Tuning a minibinder against a DUF1285 protein

The target is a DUF1285 domain-containing protein from Microvenator marinus: MRKCAIDASDICLARGWSTRGRTLKEIDETLPEVVKNFLRKGAKLENITLHANGRWTHEGSPIENRNVAKAFHRHIDRTQGGTWVIHMAPYTYPIEVEDVGFFVERVSVDGNMLELDLLGETRLELDAAGLVFEEPDRLYIDLPNGYRARFLRSAYNTVMQYLDQDERGYVLDFGEKTYVLKPL

The starting design is a 69-residue minibinder: EEEEEEEAIEIAYQEMMIQAFISAVLKYNKHHDDDDMDDDELEKRLLKEAQKAFEKLVKELEKEMKKKE

Predicted structure:
Amino acid sequence: MRKCAIDASDICLARGWSTRGRTLKEIDETLPEVVKNFLRKGAKLENITLHANGRWTHEGSPIENRNVAKAFHRHIDRTQGGTWVIHMAPYTYPIEVEDVGFFVERVSVDGNMLELDLLGETRLELDAAGLVFEEPDRLYIDLPNGYRARFLRSAYNTVMQYLDQDERGYVLDFGEKTYVLKPL
Amino acid sequence: EEEEEEEAIEIAYQEMMIQAFISAVLKYNKHHDDDDMDDDELEKRLLKEAQKAFEKLVKELEKEMKKKE
């Protein structure tokens, strides 16, 4: 099978990775040794990209199998050196991330709390202190694990029902509480 | 000379490991249905496919090494 037209040198230059023994940037030394050796030898790394809308592509073509996408969402991580990866031991595969690595797919009411369903089927309570609104229409939440998630359209619309604006900025009204969101 | 051949074999194994993972993912993406699956089972199947892909590449390397004899 022939590889996609995008070669490893284009990908590595965009990411600062080494290609074919000559590089503008150093390889992330916190990657596993097998991956670093692969990149040092200039071998082609097929592009996997997580887009700002939560969808995945391989060499520009959509990855449409929902189980594969779920596995990717559940195994996305970042090295200490800042490289986004899919980690499914013993494999670690570097990827491109356009915006954020995590996404809120749905928000629902659970008693007196709002619950978040993330892509990859992780569920957690909404903590309003972590909400960040970036005009005109981007809503994020800082997660307990230190990563940022972006609200997808349906989840965004649900949260906006409880979001208001006053002289302090954006406020979240739910139940009998009001939270002032962090400024950008 | 013997050291150079051992390094080349190790490099080939490293490349096969990376290729086995992406090959297994792409094969699964194309050839398995989209029915919802337990996460642990899905991970097991992907890793099993990656192991199969790796073993196939190793067999091809071993054939090539035999041709050098």

The binder has two helices joined by an acidic loop. Its first helix runs from the target's Val34 and Phe38 past a largely hydrophobic patch lined by Ile48, His58 and Tyr93. The loop meets the target's polar stretch from Asn65 to Lys70, and the second helix lies against the target's Ala71, Arg74, Met88 and Tyr91.

All structures and binding outcomes here come from computation, not measurement. Each mutant is built on the best design so far, called the template, and compared with it.

1. Is the D35L mutant predicted to bind more strongly than the template, or more weakly? Result: Neither, it binds equivalently in the model. The binder's loop residue Asp35 hydrogen-bonds to the target's Asn67 through backbone, and Leu35 does the same. Such a bond probably depends little on the side chain. The template stays.

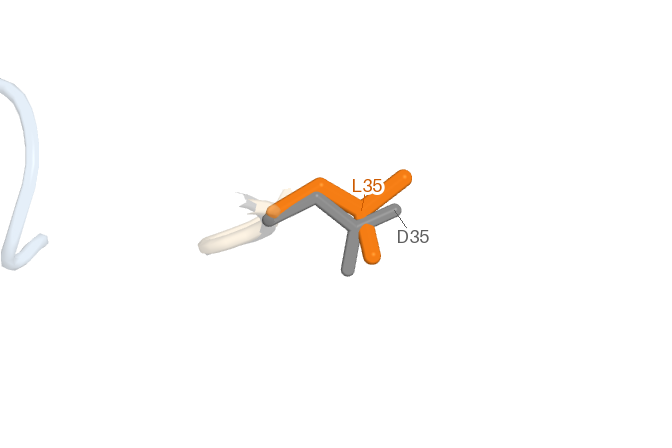
D35L, with no target residue near enough to draw; close-ups show the old side chain in gray, the new one in orange and target residues in blue. Only one of the repeated predictions is pictured each time, with dashes for its possible hydrogen bonds; the text goes by what most predictions agree on, which may be fewer bonds.

2. Do the predictions advise against I22H? Result: Yes, predicted binding drops. The binder's Ile22, on the first helix, nestles among the target's Glu46, Ile48, His58 and Tyr93. His22 hydrogen-bonds to Glu46 and His58 but loses Ile48, and the pose shifts. The new bonds apparently do not repay the lost hydrophobic fit, so Ile22 remains.

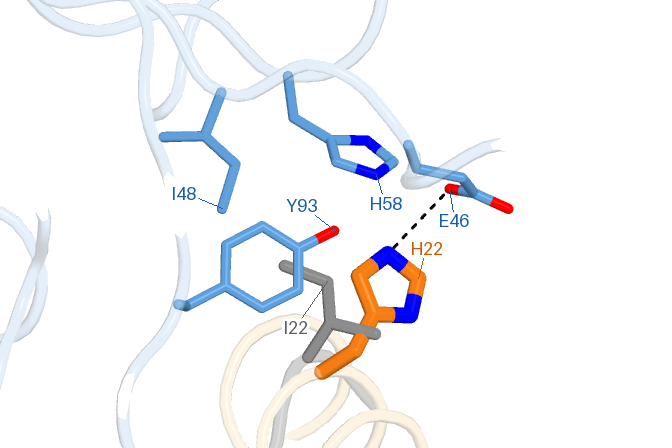
I22H with the target's Glu46, Ile48, His58 and Tyr93.

3. Would E43Q count as an affinity-maturing replacement? Result: No, computed affinity stays flat. On the binder's second helix, Glu43 and Gln43 both rest against the target's Met88. They are nearly the same shape, and the charge seems to add little in this pose. The template keeps Glu43.

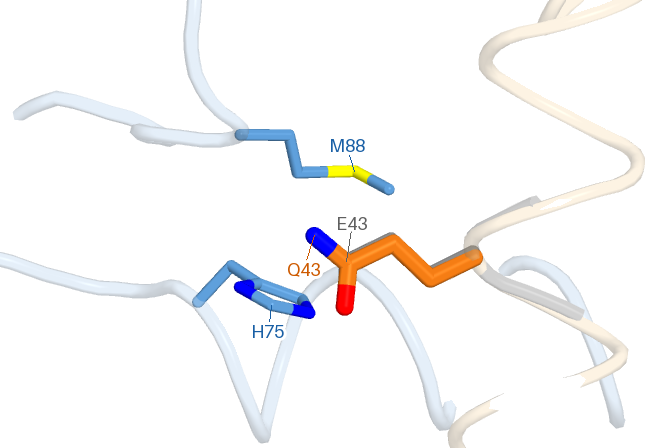
E43Q with the target's His75 and Met88.

4. Is the mutant with Q14H and M17K better, worse or tied? Result: Worse, by prediction. In the template's first helix, Gln14 touches the target's Val34 and hydrogen-bonds to Asn37, while Met17 lies against the target's Pro90 and Tyr91. The mutant cannot be placed reliably, so its contacts are unknown. A charge beside those two rings could be costly, but either replacement may be responsible. Neither is kept.

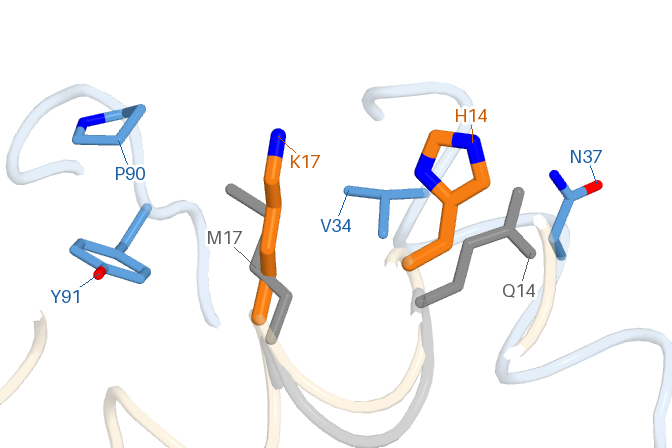
Q14H and M17K with the target's Val34, Asn37, Pro90 and Tyr91.

5. Does E15W reduce the binder's predicted affinity? Result: No, it leaves it about as is. The binder's Glu15, on the first helix, touches only the target's Phe38. Trp15 also reaches the target's Ser9, Cys12, Leu13, Lys41 and Ala43. Farther along, however, the binder's Asn29 loses the target's Ile63 and Glu64, which may offset the added surface. The template is unchanged.

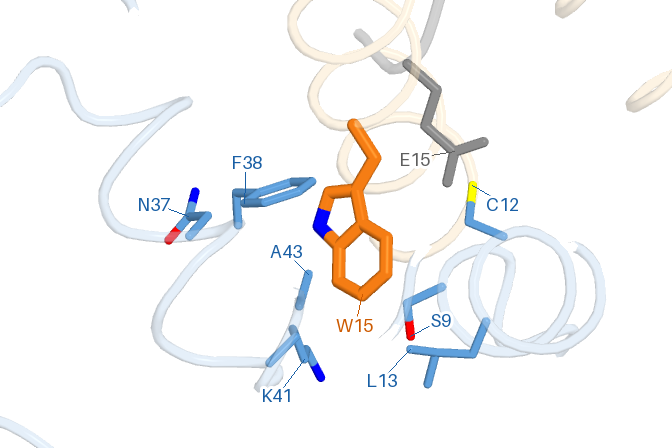
E15W with target residues including Cys12, Leu13, Phe38 and Lys41.

6. Do I22K and L46I together make a stronger binder or a weaker one? Result: Neither, predicted binding is equivalent. The binder's Lys22 gives up the target's Ile48, His58 and Tyr93 but forms a salt bridge with Glu46, which plausibly compensates. On the binder's second helix, Ile46 keeps the contact Leu46 makes with the target's Met88. The pair is not adopted.

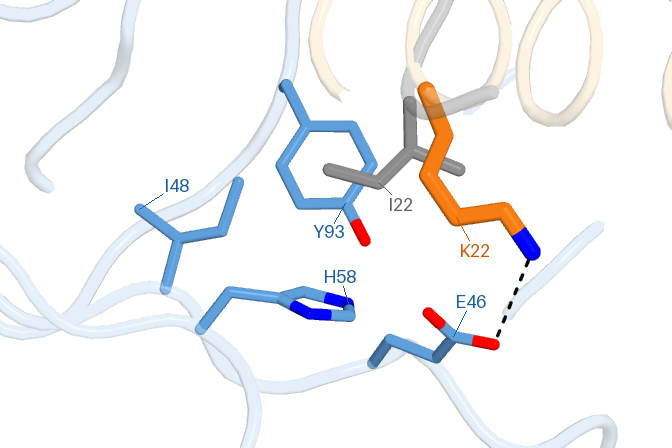
I22K with the target's Glu46, Ile48, His58 and Tyr93.

7. Should the combination of I22T and D34E be avoided? Result: Yes, modelled binding falls. The binder's smaller Thr22 still touches the target's Glu46 and Tyr93, but not Ile48 or His58. In the binder's loop, Asp34 lies against the target's Asn65 and hydrogen-bonds to the backbone of Arg66, whereas the longer Glu34 finds no lasting partner. Either loss could explain the decline, and the template stands.

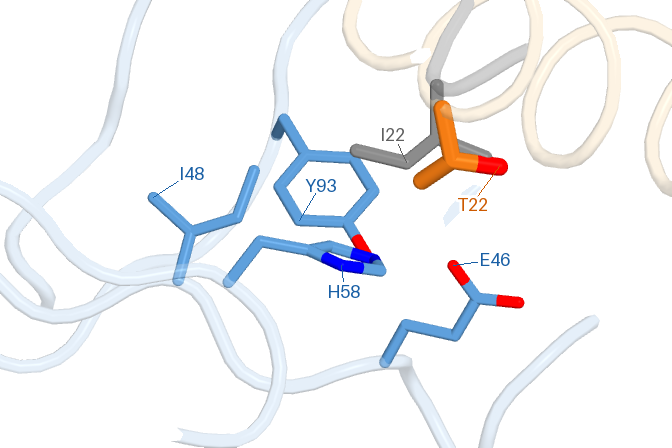
I22T with the target's Glu46, Ile48, His58 and Tyr93.

8. Would I22Y with L47R be expected to mature affinity? Result: No, predicted affinity erodes severely. The mutant has no dependable pose. The binder's Tyr22 may be too bulky for the space isoleucine fills, while Arg47 puts a charge where the second helix's Leu47 meets the target's Met88 and Tyr91. Their effects cannot be separated, and both are dropped.

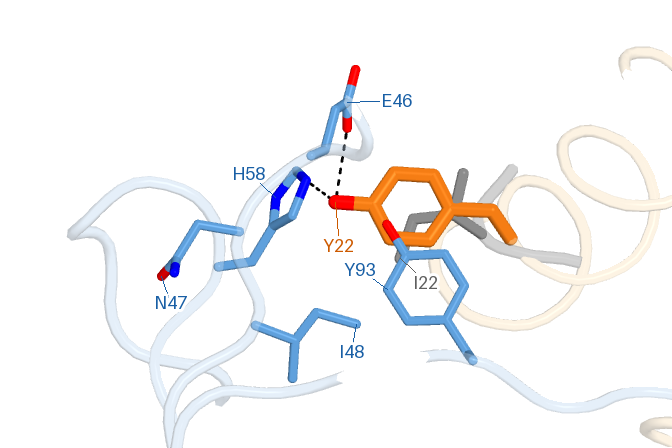
I22Y with the target's Glu46, Asn47, Ile48, His58 and Tyr93.

9. How does the D34N mutant rate: better, worse or a tie? Result: A predicted tie. The binder's Asn34 reproduces what Asp34 does, touching the target's Asn65 and Arg66 and hydrogen-bonding to the Arg66 backbone. A short polar side chain seems sufficient, charged or not. Asp34 stays.

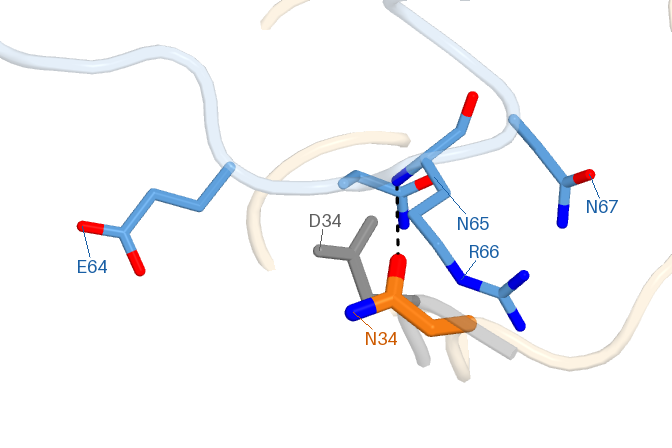
D34N with the target's Glu64, Asn65, Arg66 and Asn67.

10. Does pairing E15I with Q51D reduce predicted affinity? Result: No, it raises it. The binder's Ile15 keeps the target's Phe38 and adds Lys41. On the second helix, Asp51 only grazes the target's Tyr91, as Gln51 does. A compact hydrophobic group may suit the Phe38 ring better than a carboxylate, but tryptophan there gives no gain, and neither replacement is tested alone. This mutant becomes the template.

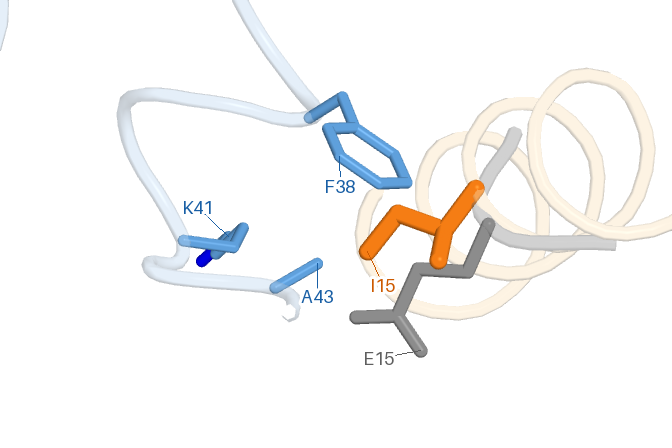
E15I with the target's Phe38, Lys41 and Ala43.

11. Does L42F give a stronger or a weaker binder than the template? Result: A stronger one, as modelled. Leu42, early in the binder's second helix, touches the target's Asn67 and Ala71, and Phe42 adds Val68. The pose shifts, with the binder's Tyr28 leaving Val68 and its Glu5 forming a salt bridge to the target's Arg2. The larger ring probably covers this small hydrophobic surface more fully. Phe42 joins Ile15 and Asp51 in the new template.

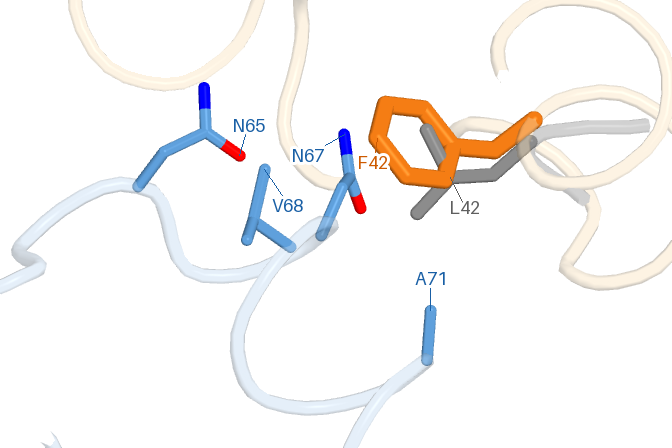
L42F with the target's Asn65, Asn67, Val68 and Ala71, the old binder laid onto the new pose.

12. Are I22S and L46A a pair to avoid? Result: Yes, computed binding drops. The binder's Ser22 keeps the target's Tyr93 but loses Glu46, Ile48 and His58, and its Ala46 no longer holds the target's Met88. The pose also moves. Shrinking both side chains likely leaves gaps beneath the helices, though the share of each is unknown. The template is retained.

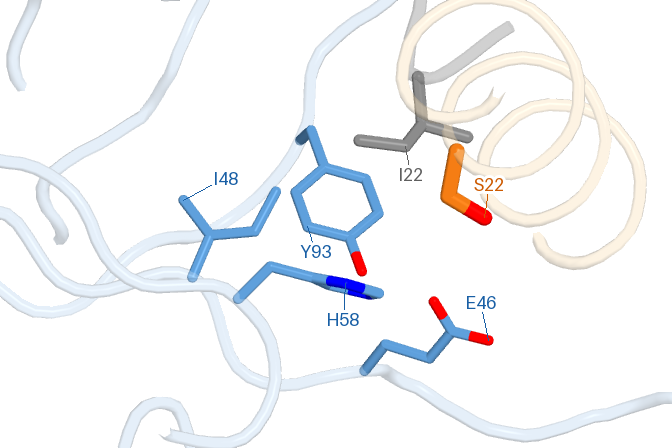
I22S with the target's Glu46, Ile48, His58 and Tyr93.

13. Is E4L an affinity-maturing replacement? Result: No, predicted affinity holds level. Near the binder's N-terminus, neither Glu4 nor Leu4 has a steady hold on the target. The salt bridge from the binder's Glu5 to the target's Arg2 disappears at no evident cost, suggesting that it contributes little. Glu4 remains.

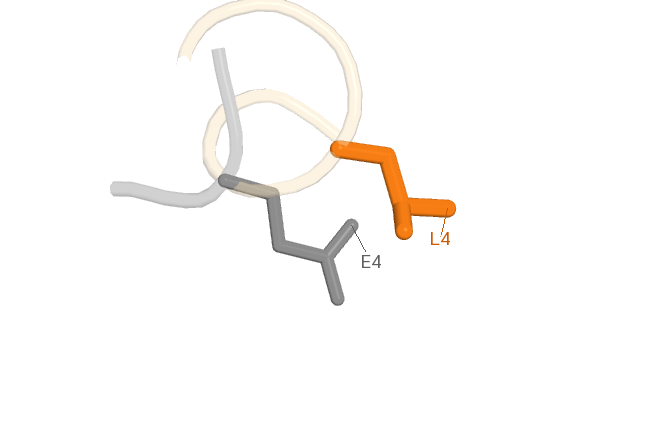
E4L, with no target residue near enough to draw.

14. Better, worse or tie for the I9L mutant? Result: A tie in the model. The binder's Ile9, on the first helix, just brushes the target's Ile6, and Leu9 makes no consistent contact. There seems to be little to lose at this edge of the interface. The template stays.

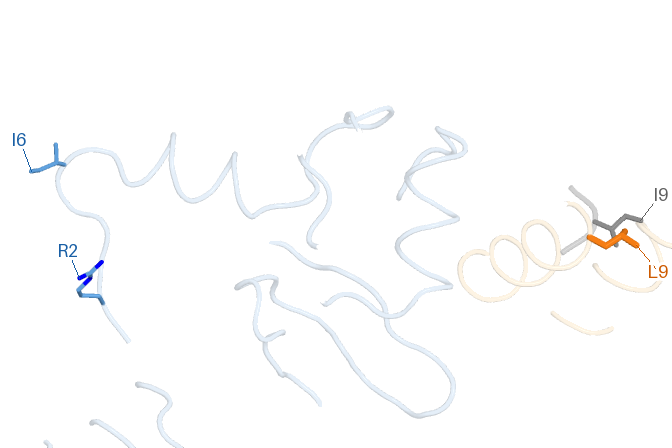
I9L with the target's Arg2 and Ile6.

15. Do Q14S and D35E lower the expected affinity? Result: No, they leave it much the same. The binder's Ser14 preserves Gln14's contact with the target's Val34 and its hydrogen bond to Asn37. In this template the binder's Asp35 forms a salt bridge with the target's Arg66, and so does Glu35. Both replacements keep the polar pairing, which fits the outcome. Neither is carried forward.

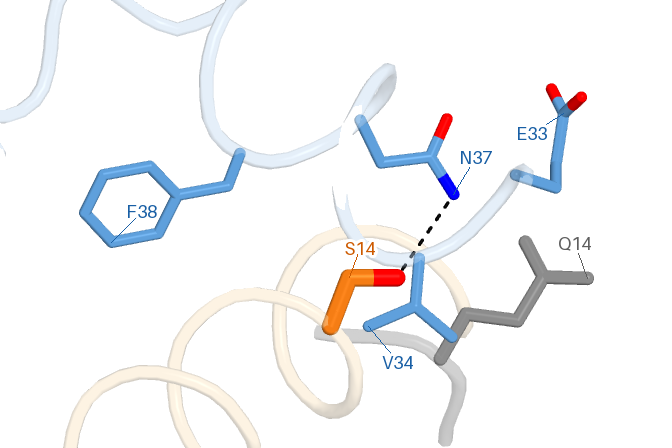
Q14S with the target's Glu33, Val34, Asn37 and Phe38.

16. With E4R and I15V, is the binder stronger or weaker? Result: Neither, it is predicted to bind equivalently. The binder's Arg4 stays clear of the target, like Glu4. Ile15 now touches the target's Trp17 and Phe38, while the shorter Val15 keeps only Phe38 in a shifted pose. The Trp17 contact therefore looks optional. The template is unchanged.

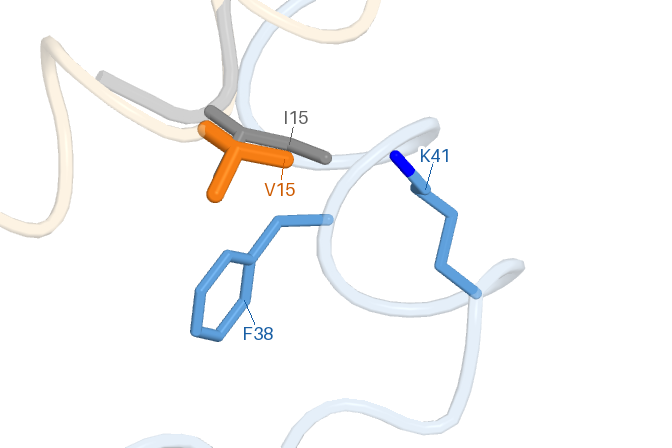
I15V with the target's Phe38 and Lys41, the old binder laid onto the new pose.

17. Should M17A with E43Y be avoided? Result: Yes, predicted binding weakens. The binder's Met17 spans the target's Val34, Pro90 and Tyr91, whereas Ala17 scarcely reaches Tyr91. In this template, the binder's Glu43 forms a salt bridge with the target's Arg74 and a hydrogen bond with His75. Tyr43 loses both, though it stays against His75 and Met88 and bonds to the Ala89 backbone. Either replacement could account for the drop, and both are set aside.

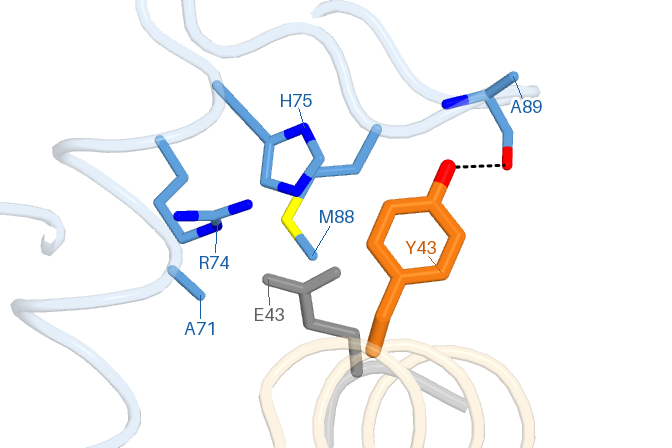
E43Y with the target's Ala71, Arg74, His75, Met88 and Ala89.

18. Would Q19M be expected to mature affinity? Result: No, computed affinity is about flat. The binder's Gln19, on the first helix, touches the target's Trp17. Met19 loses that contact and the pose shifts, again suggesting that Trp17 is peripheral. The template keeps Gln19.

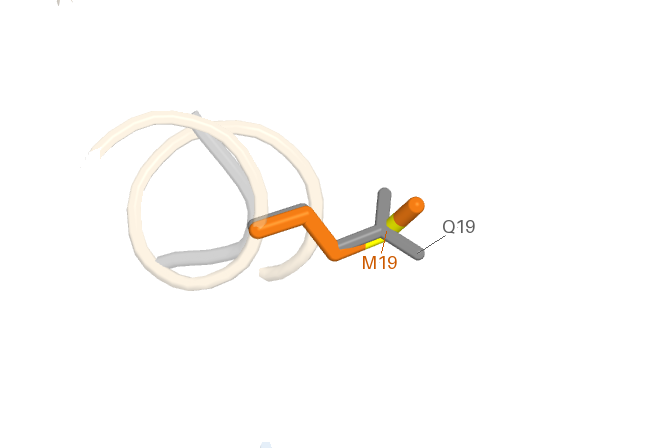
Q19M, with the old binder laid onto the new pose and no target residue near enough to draw.

The best design carries E15I, L42F and Q51D. Its interface is modelled with confidence, and it is predicted to bind far better than the start: EEEEEEEAIEIAYQIMMIQAFISAVLKYNKHHDDDDMDDDEFEKRLLKEADKAFEKLVKELEKEMKKKE

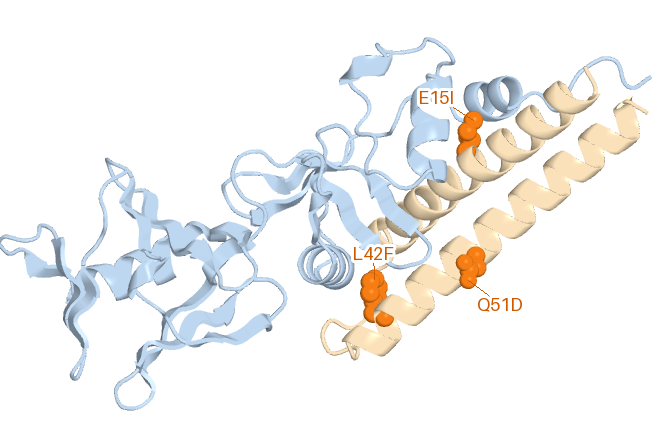
The final complex, with the target in pale blue, the binder in pale orange and side chains that differ from the start as orange spheres.

What does this target want? The predictions favor a well-fitted hydrophobic face. On the binder's first helix, that means isoleucine or valine at 15 against the target's Phe38, methionine at 17 against Pro90 and Tyr91, and isoleucine at 22 beside Ile48, His58 and Tyr93. Lysine at 22, paired with the target's Glu46, is the only alternative tried that holds level. The binder's Ile18, Phe21 and Val25 complete this face but are never varied. On the second helix, phenylalanine at 42, over the target's Val68 and Ala71, is the one gain traced to a single replacement. Leucine or isoleucine at 46 and leucine at 47 cover the target's Met88.

Around this core, the models favor polar partners: glutamine or serine at binder position 14 for the target's Asn37, and a short polar residue at 34. In the final pose, the binder's Asp35 meets the target's Arg66, its Asp39, Asp40 and Glu43 meet Arg74, and its Asp51 hydrogen-bonds to Tyr91. Binder positions 4, 9 and 19 tolerate the replacements tried.

The predictions disfavor histidine at binder position 22. They also caution against small or bulky residues there, shrinking 17 or 46, and positive charge at 17 or 47, although each of those warnings rests on mutants with two replacements.